# Fitting an Antibody to a Strand-Rich Surface of RecG

An exposed protein sheet poses a mixed chemical problem. Acidic and basic side chains lie beside aliphatic and aromatic ones, so a binder must cover the nonpolar patches without burying charges that have no partner. The target here, the ATP-dependent DNA helicase RecG from Helicobacter pylori, presents such a surface, made mostly of strands and their adjoining loops. The binder is an antibody Fv.

Target sequence: MQETDNLLKTLNVKSLLEALLVYTPKGYKDLNLLERFEIGLSGVLEVDILEKRNYAKVLKIFAYSKRFYKNLELVFFNYSAFHHSQFKTGESLFIYGKLEQSSFNQAYIINTPKI

Starting design: VH: QVQLVQSGAEVKKPGSSVKVSCKASGGTSNNNAFGWVRQAPGQGLEWVGSVDALDNDANYARKFQGRVTITADKSSNIAYMELTSLRFEDTAVYYCARFFPDDEDDPFSTFTFGMDVWGQGTTVTVSS VL: QSALTQPPSASGSPGQSVTISCTGTYNDPGFLNYVSWYQQHAGKVPKLMIFEVSKRASGVPDRFSGSKSGNTASLTVSGLQAEDEADYYCSSLVSHPVTIVFGGGTKLTVL

Folding the sequences together gives this model.
């Protein structure tokens, strides 16, 4: 959230898509934004960090997308202290990954997103 | 096997502060989160907040934002909840709890907000 | 101002089934996936009964079941027994604002 908001304020534009159209004609493809909240699509999205849990070797981050009004879970298998430290409750960040749906609890998930 | 033992009852005056401790012992811990819940006399359960003991990342219910500080010491397995500017309405039993489960064979079944281990509760009474 | 609404009381005779509702905000996906139910006998600490809407905690009899439909989660106690007389609370993660919440509680009386 903060980095995107700062960039948008610097460029005096209202949305990321507007910034791409105004300042960087090729930038939309380079940003690789998640265009729709559909299972199987990949892309970049901004998420708010709600909570984090670590169970055995798995780290799960409970997150919220303001743009799509959707909760999702970010899952890291065999996580490290570095992964755990990347996420702070109440902060926002951009991630890249493929949207999936858990067969276990029907939650939307992104497995091993990139930051 | 995990047990949570809380500090003893406290009587406090309005405007003062209280710090309740919660020591976790027993079991293998692969969950570092502590939750805090309170219950006023004759009332229901009310969420106060939680903390991740690995980095002290805390999340507070909006009602308590600015008055509560929740911390944990991973090396001693003690979590703390400090509530400041006490009011009569803060009179309650304060519980600490751990999120389910502490020891699990299937990590996907453990991604819940269920609290399966509870402390005995600490009664905090605010009176003049 | 709880985001989760429960009836204040429910009752049934031994052997009957009783259902306790917990109604949340329709647009909160956290409620859809993260509902838990707690049982609290008078003077005792709460006990987790159901998590993730429908999964029973260890040692909980299968006569306790959880479900959801739309924005309402339900706890059903079948084969009601005298020891089921207690207060029951639902709980969930909500996302506006981001927090955990409890319902107001339901006092279950066994007649």
């Amino acid at each position: 959230m903060q980095e995107t908001d700062n960039l948008l304020k610097t460029l005096n534009v209202k949305s990321l898509l507007e910034a791409l159209l105004v300042y960087t004609p090729k930038g939309y493809k380079d940003l690789n934004l998640l265009e729709r909240f559909e299972i199987g699509l990949s892309g970049v999205l901004e998420v708010d960090i709600l909570e984090k849990r670590n169970y055995a070797k798995v780290l799960k981050i409970f997150a919220y997308s303001k743009r799509f009004y959707k909760n999702l879970e970010l899952v890291f298998f065999n996580y490290s202290a570095f992964h755990h430290s990347q996420f702070k409750t109440g902060e926002s960040l951009f991630i890249y990954g493929k949207l999936e749906q858990s067969s276990f609890n029907q939650a939307y998930i992104i497995n091993t997103p990139k930051i | 096997q995990v047990q949570l033992v809380q500090s003893g009852a406290e009587v406090k005056k309005p405007g003062s502060s209280v710090k309740v401790s919660c020591k976790a012992s027993g079991g293998t811990s692969n969950n570092n989160a502590f939750g805090w819940v309170r219950q006023a006399p004759g009332q229901g359960l009310e969420w106060v907040g939680s903390v991740d003991a690995l980095d002290n990342d805390a999340n507070y219910a909006r009602k308590f934002q600015g008055r509560v500080t929740i911390t944990a010491d991973k090396s001693s397995n003690i979590a703390y909840m400090e509530l400041t500017s006490l009011r009569f309405e803060d009179t309650a039993v304060y519980y600490c709890a751990r999120f389910f489960p502490d020891d699990e064979d299937d990590p996907f079944s453990t991604f819940t907000f269920g609290m399966d281990v509870w402390g005995q509760g600490t009664t905090v009474t605010v009176s003049s | 101002q709880s985001a989760l609404t429960q009836p204040p009381s429910a009752s049934g005779s031994p052997g009957q089934s009783v259902t306790i509702s917990c109604t949340g905000t329709y647009n909160d996906p956290g409620f859809l996936n993260y509902v838990s139910w707690y049982q609290q006998h008078a003077g005792k600490v709460p006990k987790l009964m159901i998590f993730e809407v429908s999964k029973r905690a260890s040692g909980v009899p299968d006569r306790f079941s959880g479900s959801k439909s739309g924005n309402t989660a339900s706890l059903t106690v079948s084969g009601l027994q005298a020891e089921d007389e207690a207060d029951y609370y639902c709980s969930s993660l909500v996302s506006h604002p981001v927090t955990i919440v409890f319902g107001g509680g339901t006092k279950l009386t066994v007649l």

Structures and outcomes alike are computed predictions, with no laboratory measurement behind them. Each step modifies the reference, the best design so far. Numbering runs sequentially along each chain. Binder residues are marked VH or VL, and unmarked residues belong to the target.

## The centre of the site and its flanks

Step 1 sets VH T112S with VL F31M against the starting design: predicted binding is stronger. VH residue 112, in CDR-H3, only grazes Arg53 as either threonine or serine. In CDR-L1, VL Phe31 has no consistent partner, while the more flexible methionine just reaches Asn71. These faint contacts do not explain the gain. Both substitutions are carried forward.

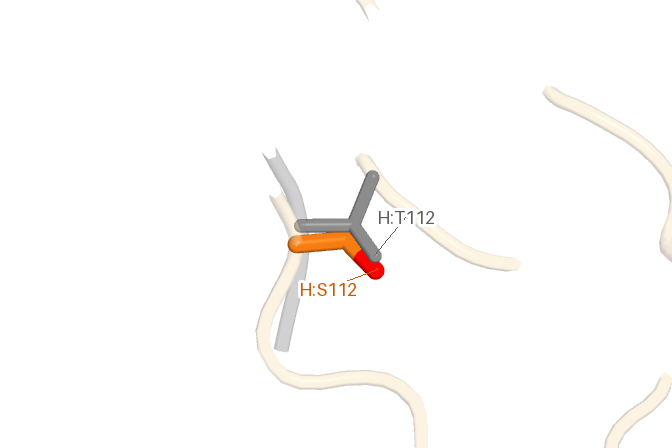
VH T112S is shown with the old side chain gray and the new one orange; target residues, blue in close-ups, are too distant to appear here. Each close-up shows one of several predicted models, with close polar atoms joined by dashes; the text goes by what most predictions agree on, which may be fewer bonds.

In step 2, the expected effect of VH F99R with VL L93F on affinity is beneficial. VH Phe99 in CDR-H3 rests against Arg53, whereas arginine forms a salt bridge with Glu51, at the price of lying near the like charge of Arg53. In CDR-L3, VL Leu93 contacts Leu50 and Phe62, and phenylalanine retains only Leu50.

The binder shifts, bringing VH Phe111 onto Phe62 and giving the VH Pro107 backbone a hydrogen bond to Lys60, while VH Ser50 loses its bond to Glu51. Pairing that carboxylate with a full charge plausibly helps, although neither substitution is tested alone. This design becomes the reference.

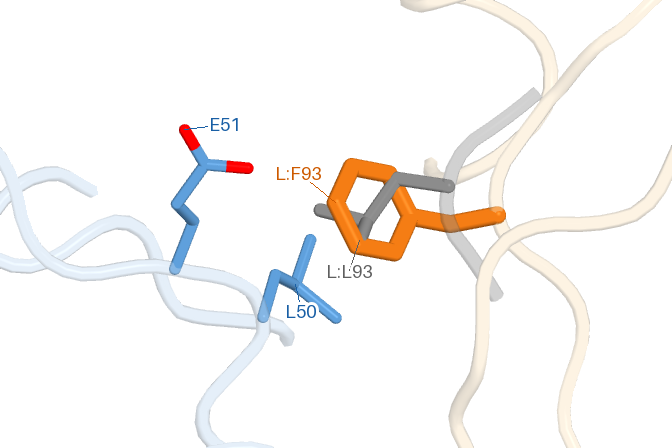
VL L93F is shown beside Leu50 and Glu51, with the old binder laid onto the new pose.

Step 3, VH D57T with VL M31R, is predicted to make binding weaker. VL Arg31 preserves methionine's packing against Tyr64 and adds a salt bridge to Asp48. In CDR-H2, however, the salt bridge from VH Asp57 to Lys52 disappears, threonine merely brushes Lys88 and Thr89, and VH Asp55 releases His84. The loss at this basic patch may outweigh the new ion pair. The reference stands.

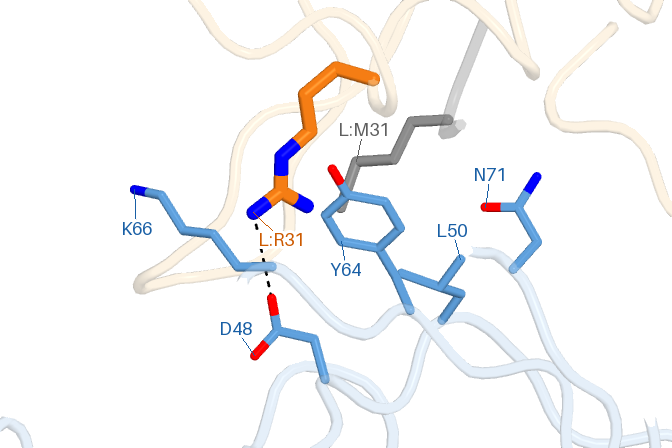
VL M31R is shown among Asp48, Leu50, Tyr64, Lys66 and Asn71.

For step 4, consider VH N31L/F108V. Relative to the reference, modelled affinity is lowered. VH Asn31 in CDR-H1 lightly touches Asn54, and leucine finds no lasting contact. VH Phe108 in CDR-H3 spans Phe77 and Phe104, but the smaller valine reaches only Phe104. Reduced aromatic packing is a reasonable explanation, though hydrogen bonds to His84, Lys60 and Asn71 also vanish elsewhere. Neither substitution is kept.

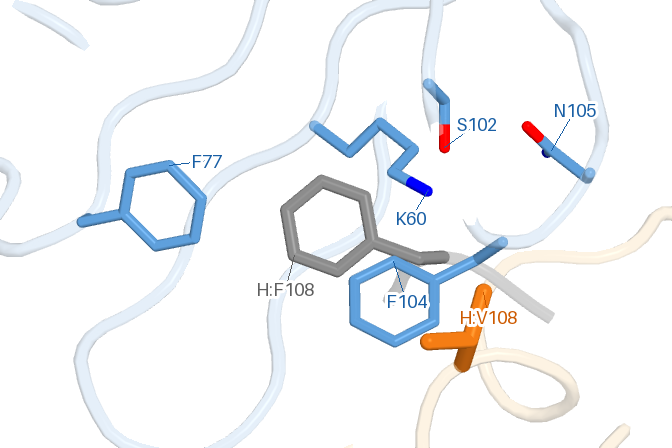
VH F108V is shown with Lys60, Phe77, Ser102, Phe104 and Asn105.

## The VL loops beside Leu50, Tyr64 and Tyr69

Step 5 combines VH S112T with VL P29Q/F93H, and predicted binding moves sharply upward. Restoring VH Thr112 gives up a backbone hydrogen bond to Arg53. VL His93 keeps a ring against Leu50 and, being polar, also packs against and hydrogen-bonds to Glu51. VL Gln29 lies on Tyr69, as proline did.

The surrounding CDR-L1 contacts change as well: VL Tyr26 meets Tyr69, and the backbones of VL Asn27 and VL Gly30 bond to Tyr64. Removing proline may free the loop to settle there, but the three contributions cannot be separated. All three substitutions enter the reference.

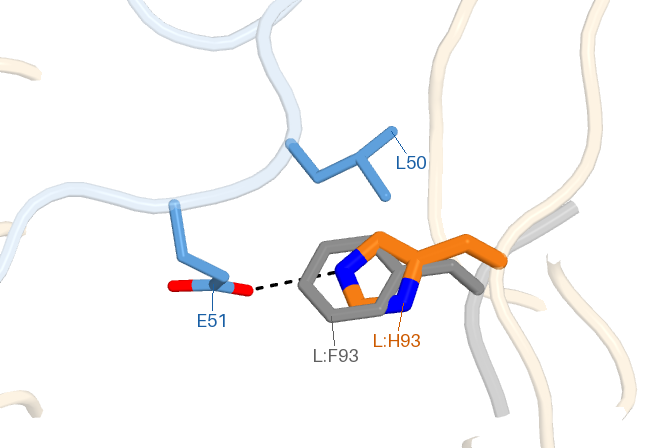
VL F93H is shown beside Leu50 and Glu51.

The step 6 variant, VL Y26F/G30R, has much lower computed affinity than the reference. VL Tyr26 packs against Tyr69, and the VL Gly30 backbone bonds to Tyr64 and Asn71, but neither replacement holds a contact. VL Asn27 and VL Gln29 also lose their partners. Glycine may allow a close approach that arginine cannot, although the missing tyrosine hydroxyl could matter too. The variant is dropped.

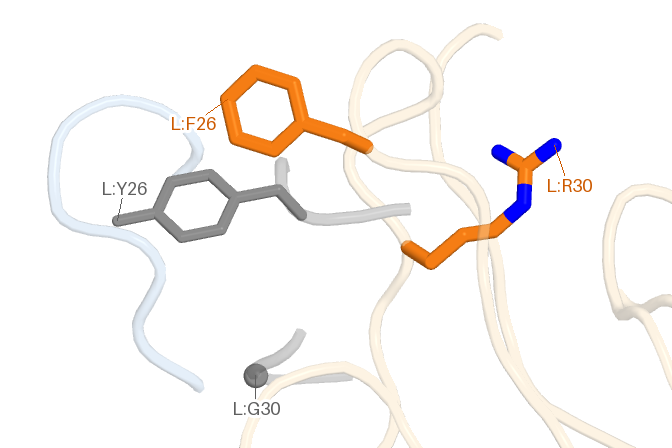
VL Y26F/G30R is shown with the old binder laid onto the new pose and no target residue near enough to draw.

## CDR-H3 and its aromatic neighbours

Step 7 compares VH E104P/F108N plus VL P97K with the reference: predicted binding is far weaker. VH Pro104 loses glutamate's light touch on Tyr55, VH Asn108 still meets the target's Phe104, and VL Lys97 grazes Leu50 where proline had no partner. The pose shifts, and VH Pro107 leaves Tyr55. An amide is probably a poor substitute for an aromatic ring here, and adding or removing proline can reshape a loop. Nothing is carried forward.

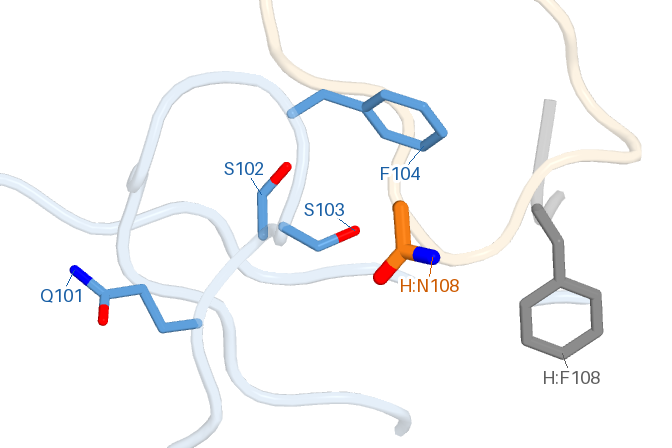
VH F108N is shown with Gln101, Ser102, Ser103 and Phe104, with the old binder laid onto the new pose.

In step 8, the expected effect of VH R99E/F111A with VL Y34N is strongly detrimental. In the reference, VH Arg99 pairs with Glu51, VH Phe111 covers Arg53 and Phe62, and VL Tyr34 covers Leu50 and Asn71. The variant cannot be placed reliably, so its contacts are unknown. Putting an acid near Glu51 while removing two rings plausibly undermines the centre of the interface. The reference is retained.

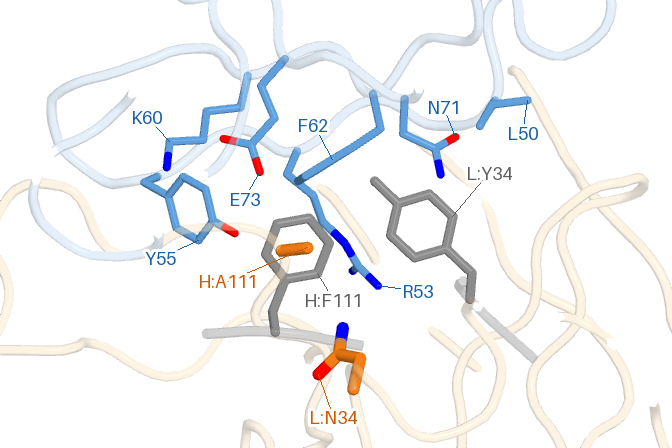
VH F111A and VL Y34N are shown with Leu50, Arg53, Tyr55, Lys60, Phe62, Asn71 and Glu73.

According to the step 9 prediction, VH F113Y with VL D28Y would make binding much weaker. VH Phe113 lies against Glu51 and Phe62, while tyrosine keeps only Glu51. VL Tyr28 loses aspartate's slight contact with Tyr64, and VH Pro107 detaches from Val58 and Lys60. The added hydroxyl may fit poorly in CDR-H3, or the new ring may disturb CDR-L1. Both are discarded.

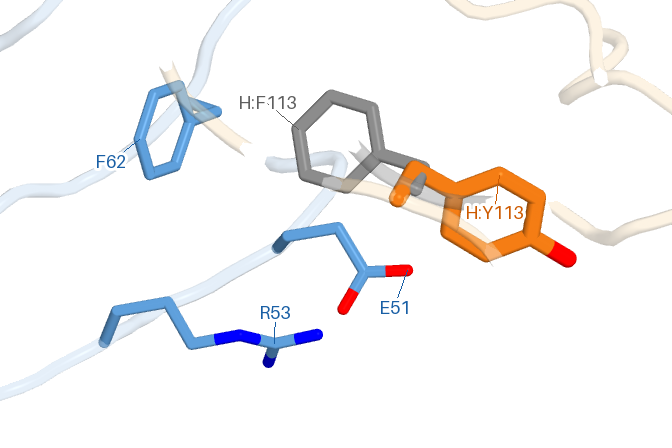
VH F113Y is shown beside Glu51, Arg53 and Phe62.

For step 10, consider VH F108N with VL P97K, this time leaving VH Glu104 intact. Modelled affinity is greatly lowered. VH Asn108 only skims Lys60, Phe77, Ser102 and Phe104, in place of the ring's packing on Phe104, and VL Lys97 again grazes Leu50. The binder shifts, taking VH Pro107 off Tyr55 and Val58. This pair therefore suffices for a large predicted loss without the third substitution of step 7, and it is not kept.

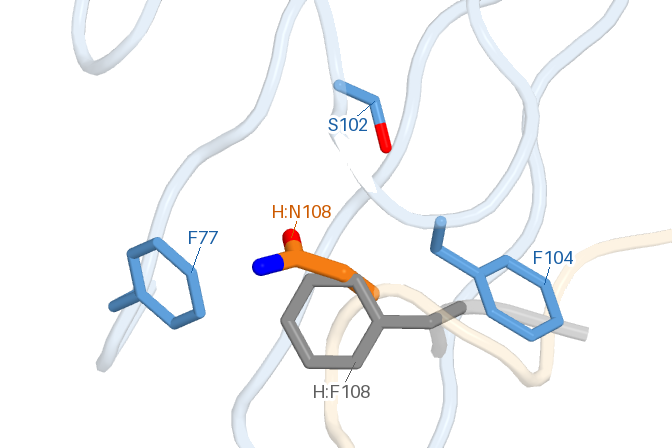
VH F108N is shown with Phe77, Ser102 and Phe104.

## The Leu50 patch and the lysines facing CDR-H2

Step 11 introduces VL Y34P/S95E, and predicted binding moves steeply downward. No dependable arrangement of the complex emerges, so any explanation rests on the reference. Proline removes the VL Tyr34 ring from Leu50 and Asn71 and constrains the backbone. VL Ser95 lies just within reach of Asp48 and Lys66, where glutamate could meet repulsion as well as attraction. The reference is unchanged.

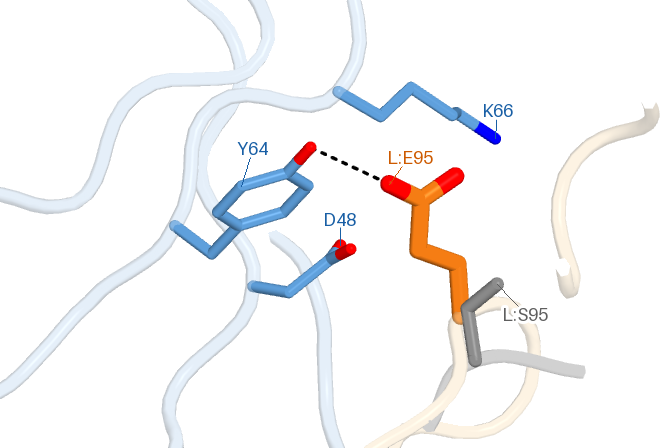
VL S95E is shown with Asp48, Tyr64 and Lys66.

The step 12 variant, VH D57I with VL S95N, has far lower computed affinity. Its position on the target is also uncertain. In the current reference, VL Ser95 is peripheral, but VH Asp57 forms salt bridges with Lys52 and Lys88 and hydrogen-bonds to the side chain and backbone of Thr89. An isoleucine side chain can make none of these bonds. Together with step 3, this suggests that the patch favors a carboxylate. The variant is set aside.

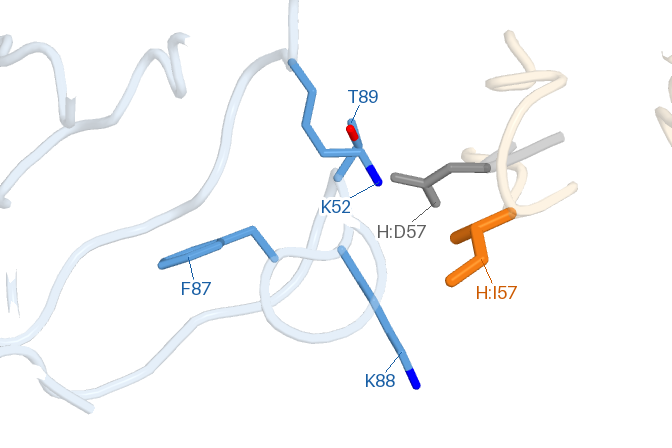
VH D57I is shown among Lys52, Phe87, Lys88 and Thr89.

Step 13 sets VL N33D/Y34L/H93F against the reference: predicted binding is about equivalent. VL residue 33 brushes Asn71 in either form, and VL Leu34 touches Leu50 and Asn71 more lightly than tyrosine does. VL Phe93 keeps Leu50 but loses Glu51, while VH Phe100 gains packing against Arg53. Unless these changes offset one another, the histidine's hydrogen bond is unlikely to explain much of step 5. The reference stays.

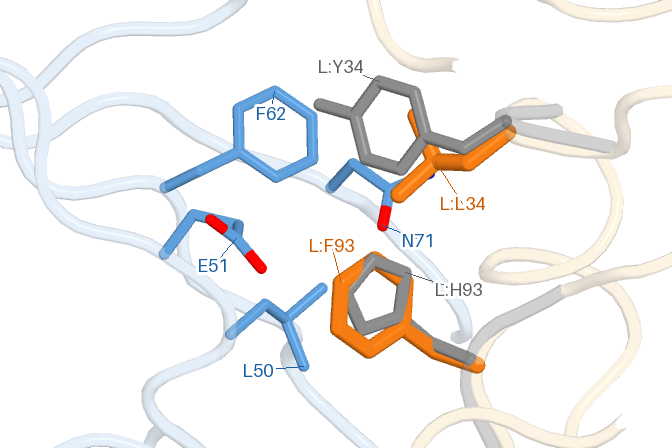
VL Y34L/H93F is shown with Leu50, Glu51, Phe62 and Asn71.

## CDR-L1 along the target's tyrosines

In step 14, the expected effect of VL D28S/M31E is severely detrimental. VL Asp28 grazes Tyr64, and VL Met31 packs against Leu50 and Tyr64, but neither replacement maintains contact. VL Tyr26 and VL Asn27 disengage as well. Glutamate probably suits this nonpolar patch poorly, especially with Asp48 nearby, and the aspartate may help shape the loop. Neither substitution is retained.

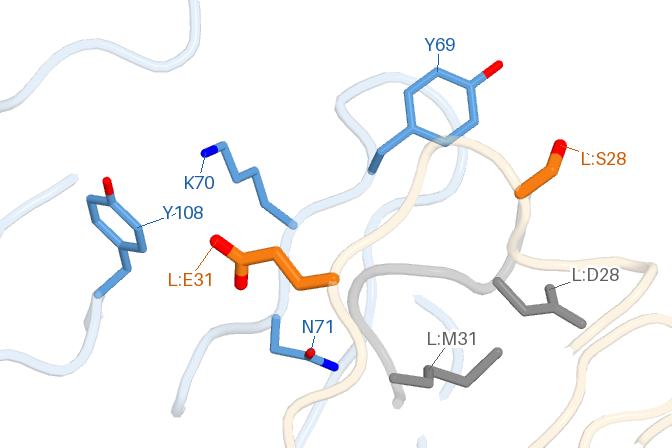
VL D28S/M31E is shown with Tyr69, Lys70, Asn71 and Tyr108, with the old binder laid onto the new pose.

Step 15, VH D102V with VL Q29V/G30R, is predicted to make binding far weaker. The valines lose the packing of VH Asp102 on Tyr55 and of VL Gln29 on Tyr69. VL Arg30 only skims Tyr64 and lacks glycine's backbone bonds. This echoes step 6, although the arginine is never tested alone. The reference holds.

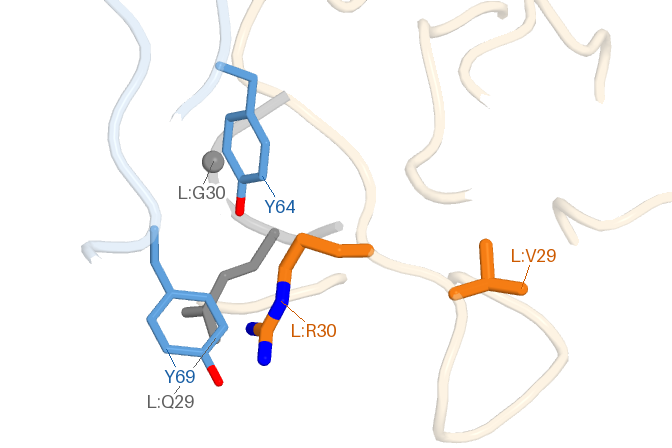
VL Q29V/G30R is shown beside Tyr64 and Tyr69, with the old binder laid onto the new pose.

For step 16, consider VH F111Y with VL Q29I. Modelled affinity is greatly lowered. VH Tyr111 keeps Phe62 but loses Arg53. VL Ile29 leaves Tyr69, and the backbone bonds from VL Asn27 and VL Gly30 to Tyr64 disappear. Isoleucine, like valine, branches close to the backbone and may disfavor this loop shape, though the VH substitution could share responsibility. Neither is adopted.

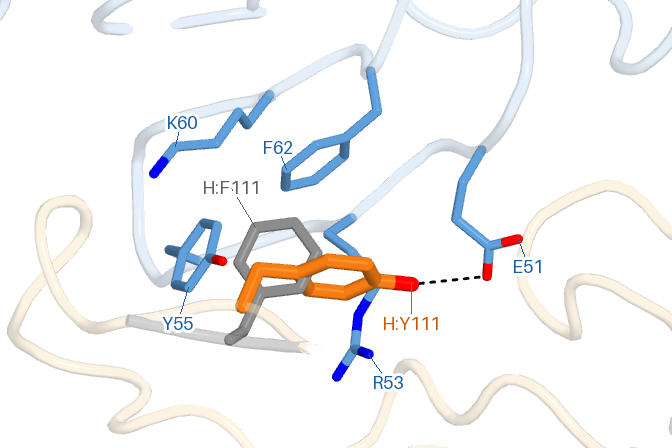
VH F111Y is shown with Glu51, Arg53, Tyr55, Lys60 and Phe62.

## The interface as a whole

The best design comes from step 5 and differs from the start by VH F99R and VL P29Q/F31M/L93H. It is predicted to bind far better than the starting design, with moderate confidence in the modelled interface.

Final design: VH: QVQLVQSGAEVKKPGSSVKVSCKASGGTSNNNAFGWVRQAPGQGLEWVGSVDALDNDANYARKFQGRVTITADKSSNIAYMELTSLRFEDTAVYYCARRFPDDEDDPFSTFTFGMDVWGQGTTVTVSS VL: QSALTQPPSASGSPGQSVTISCTGTYNDQGMLNYVSWYQQHAGKVPKLMIFEVSKRASGVPDRFSGSKSGNTASLTVSGLQAEDEADYYCSSHVSHPVTIVFGGGTKLTVL

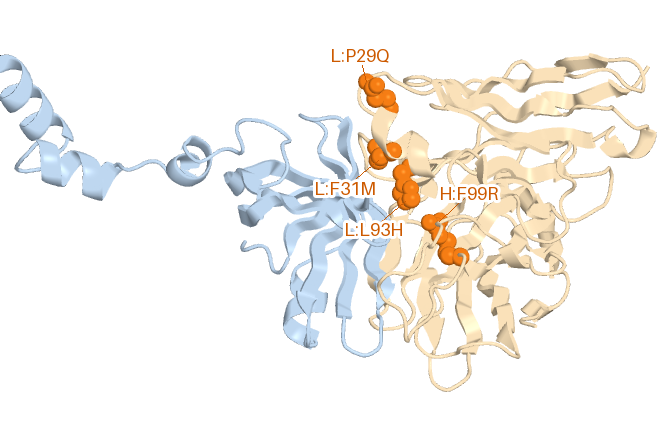
The final complex is shown with the target pale blue, the binder pale orange and the side chains that differ from the start as orange spheres.

Because every step changes several residues, preferences at single positions remain inferences. The predictions favor complementary charges at two sites: VH Arg99 opposite Glu51, and VH Asp57 between Lys52 and Lys88. They favor phenylalanine at VH 108, 111 and 113, covering Phe104 and the surface around Phe62. On the VL side, they favor VL Gln29 against Tyr69, VL Gly30 with its backbone close to Tyr64 and Asn71, and a flexible nonpolar VL Met31 over Leu50 and Tyr64. There appears to be latitude for histidine or phenylalanine at VL 93, and for tyrosine or leucine at VL 34.

The predictions discourage removing the carboxylate at VH 57, shrinking the CDR-H3 rings or adding hydroxyls to them, and placing an acid at VH 99 or VL 31. In CDR-L1, they also argue against β-branched residues at VL 29, arginine at VL 30, and asparagine or proline at VL 34.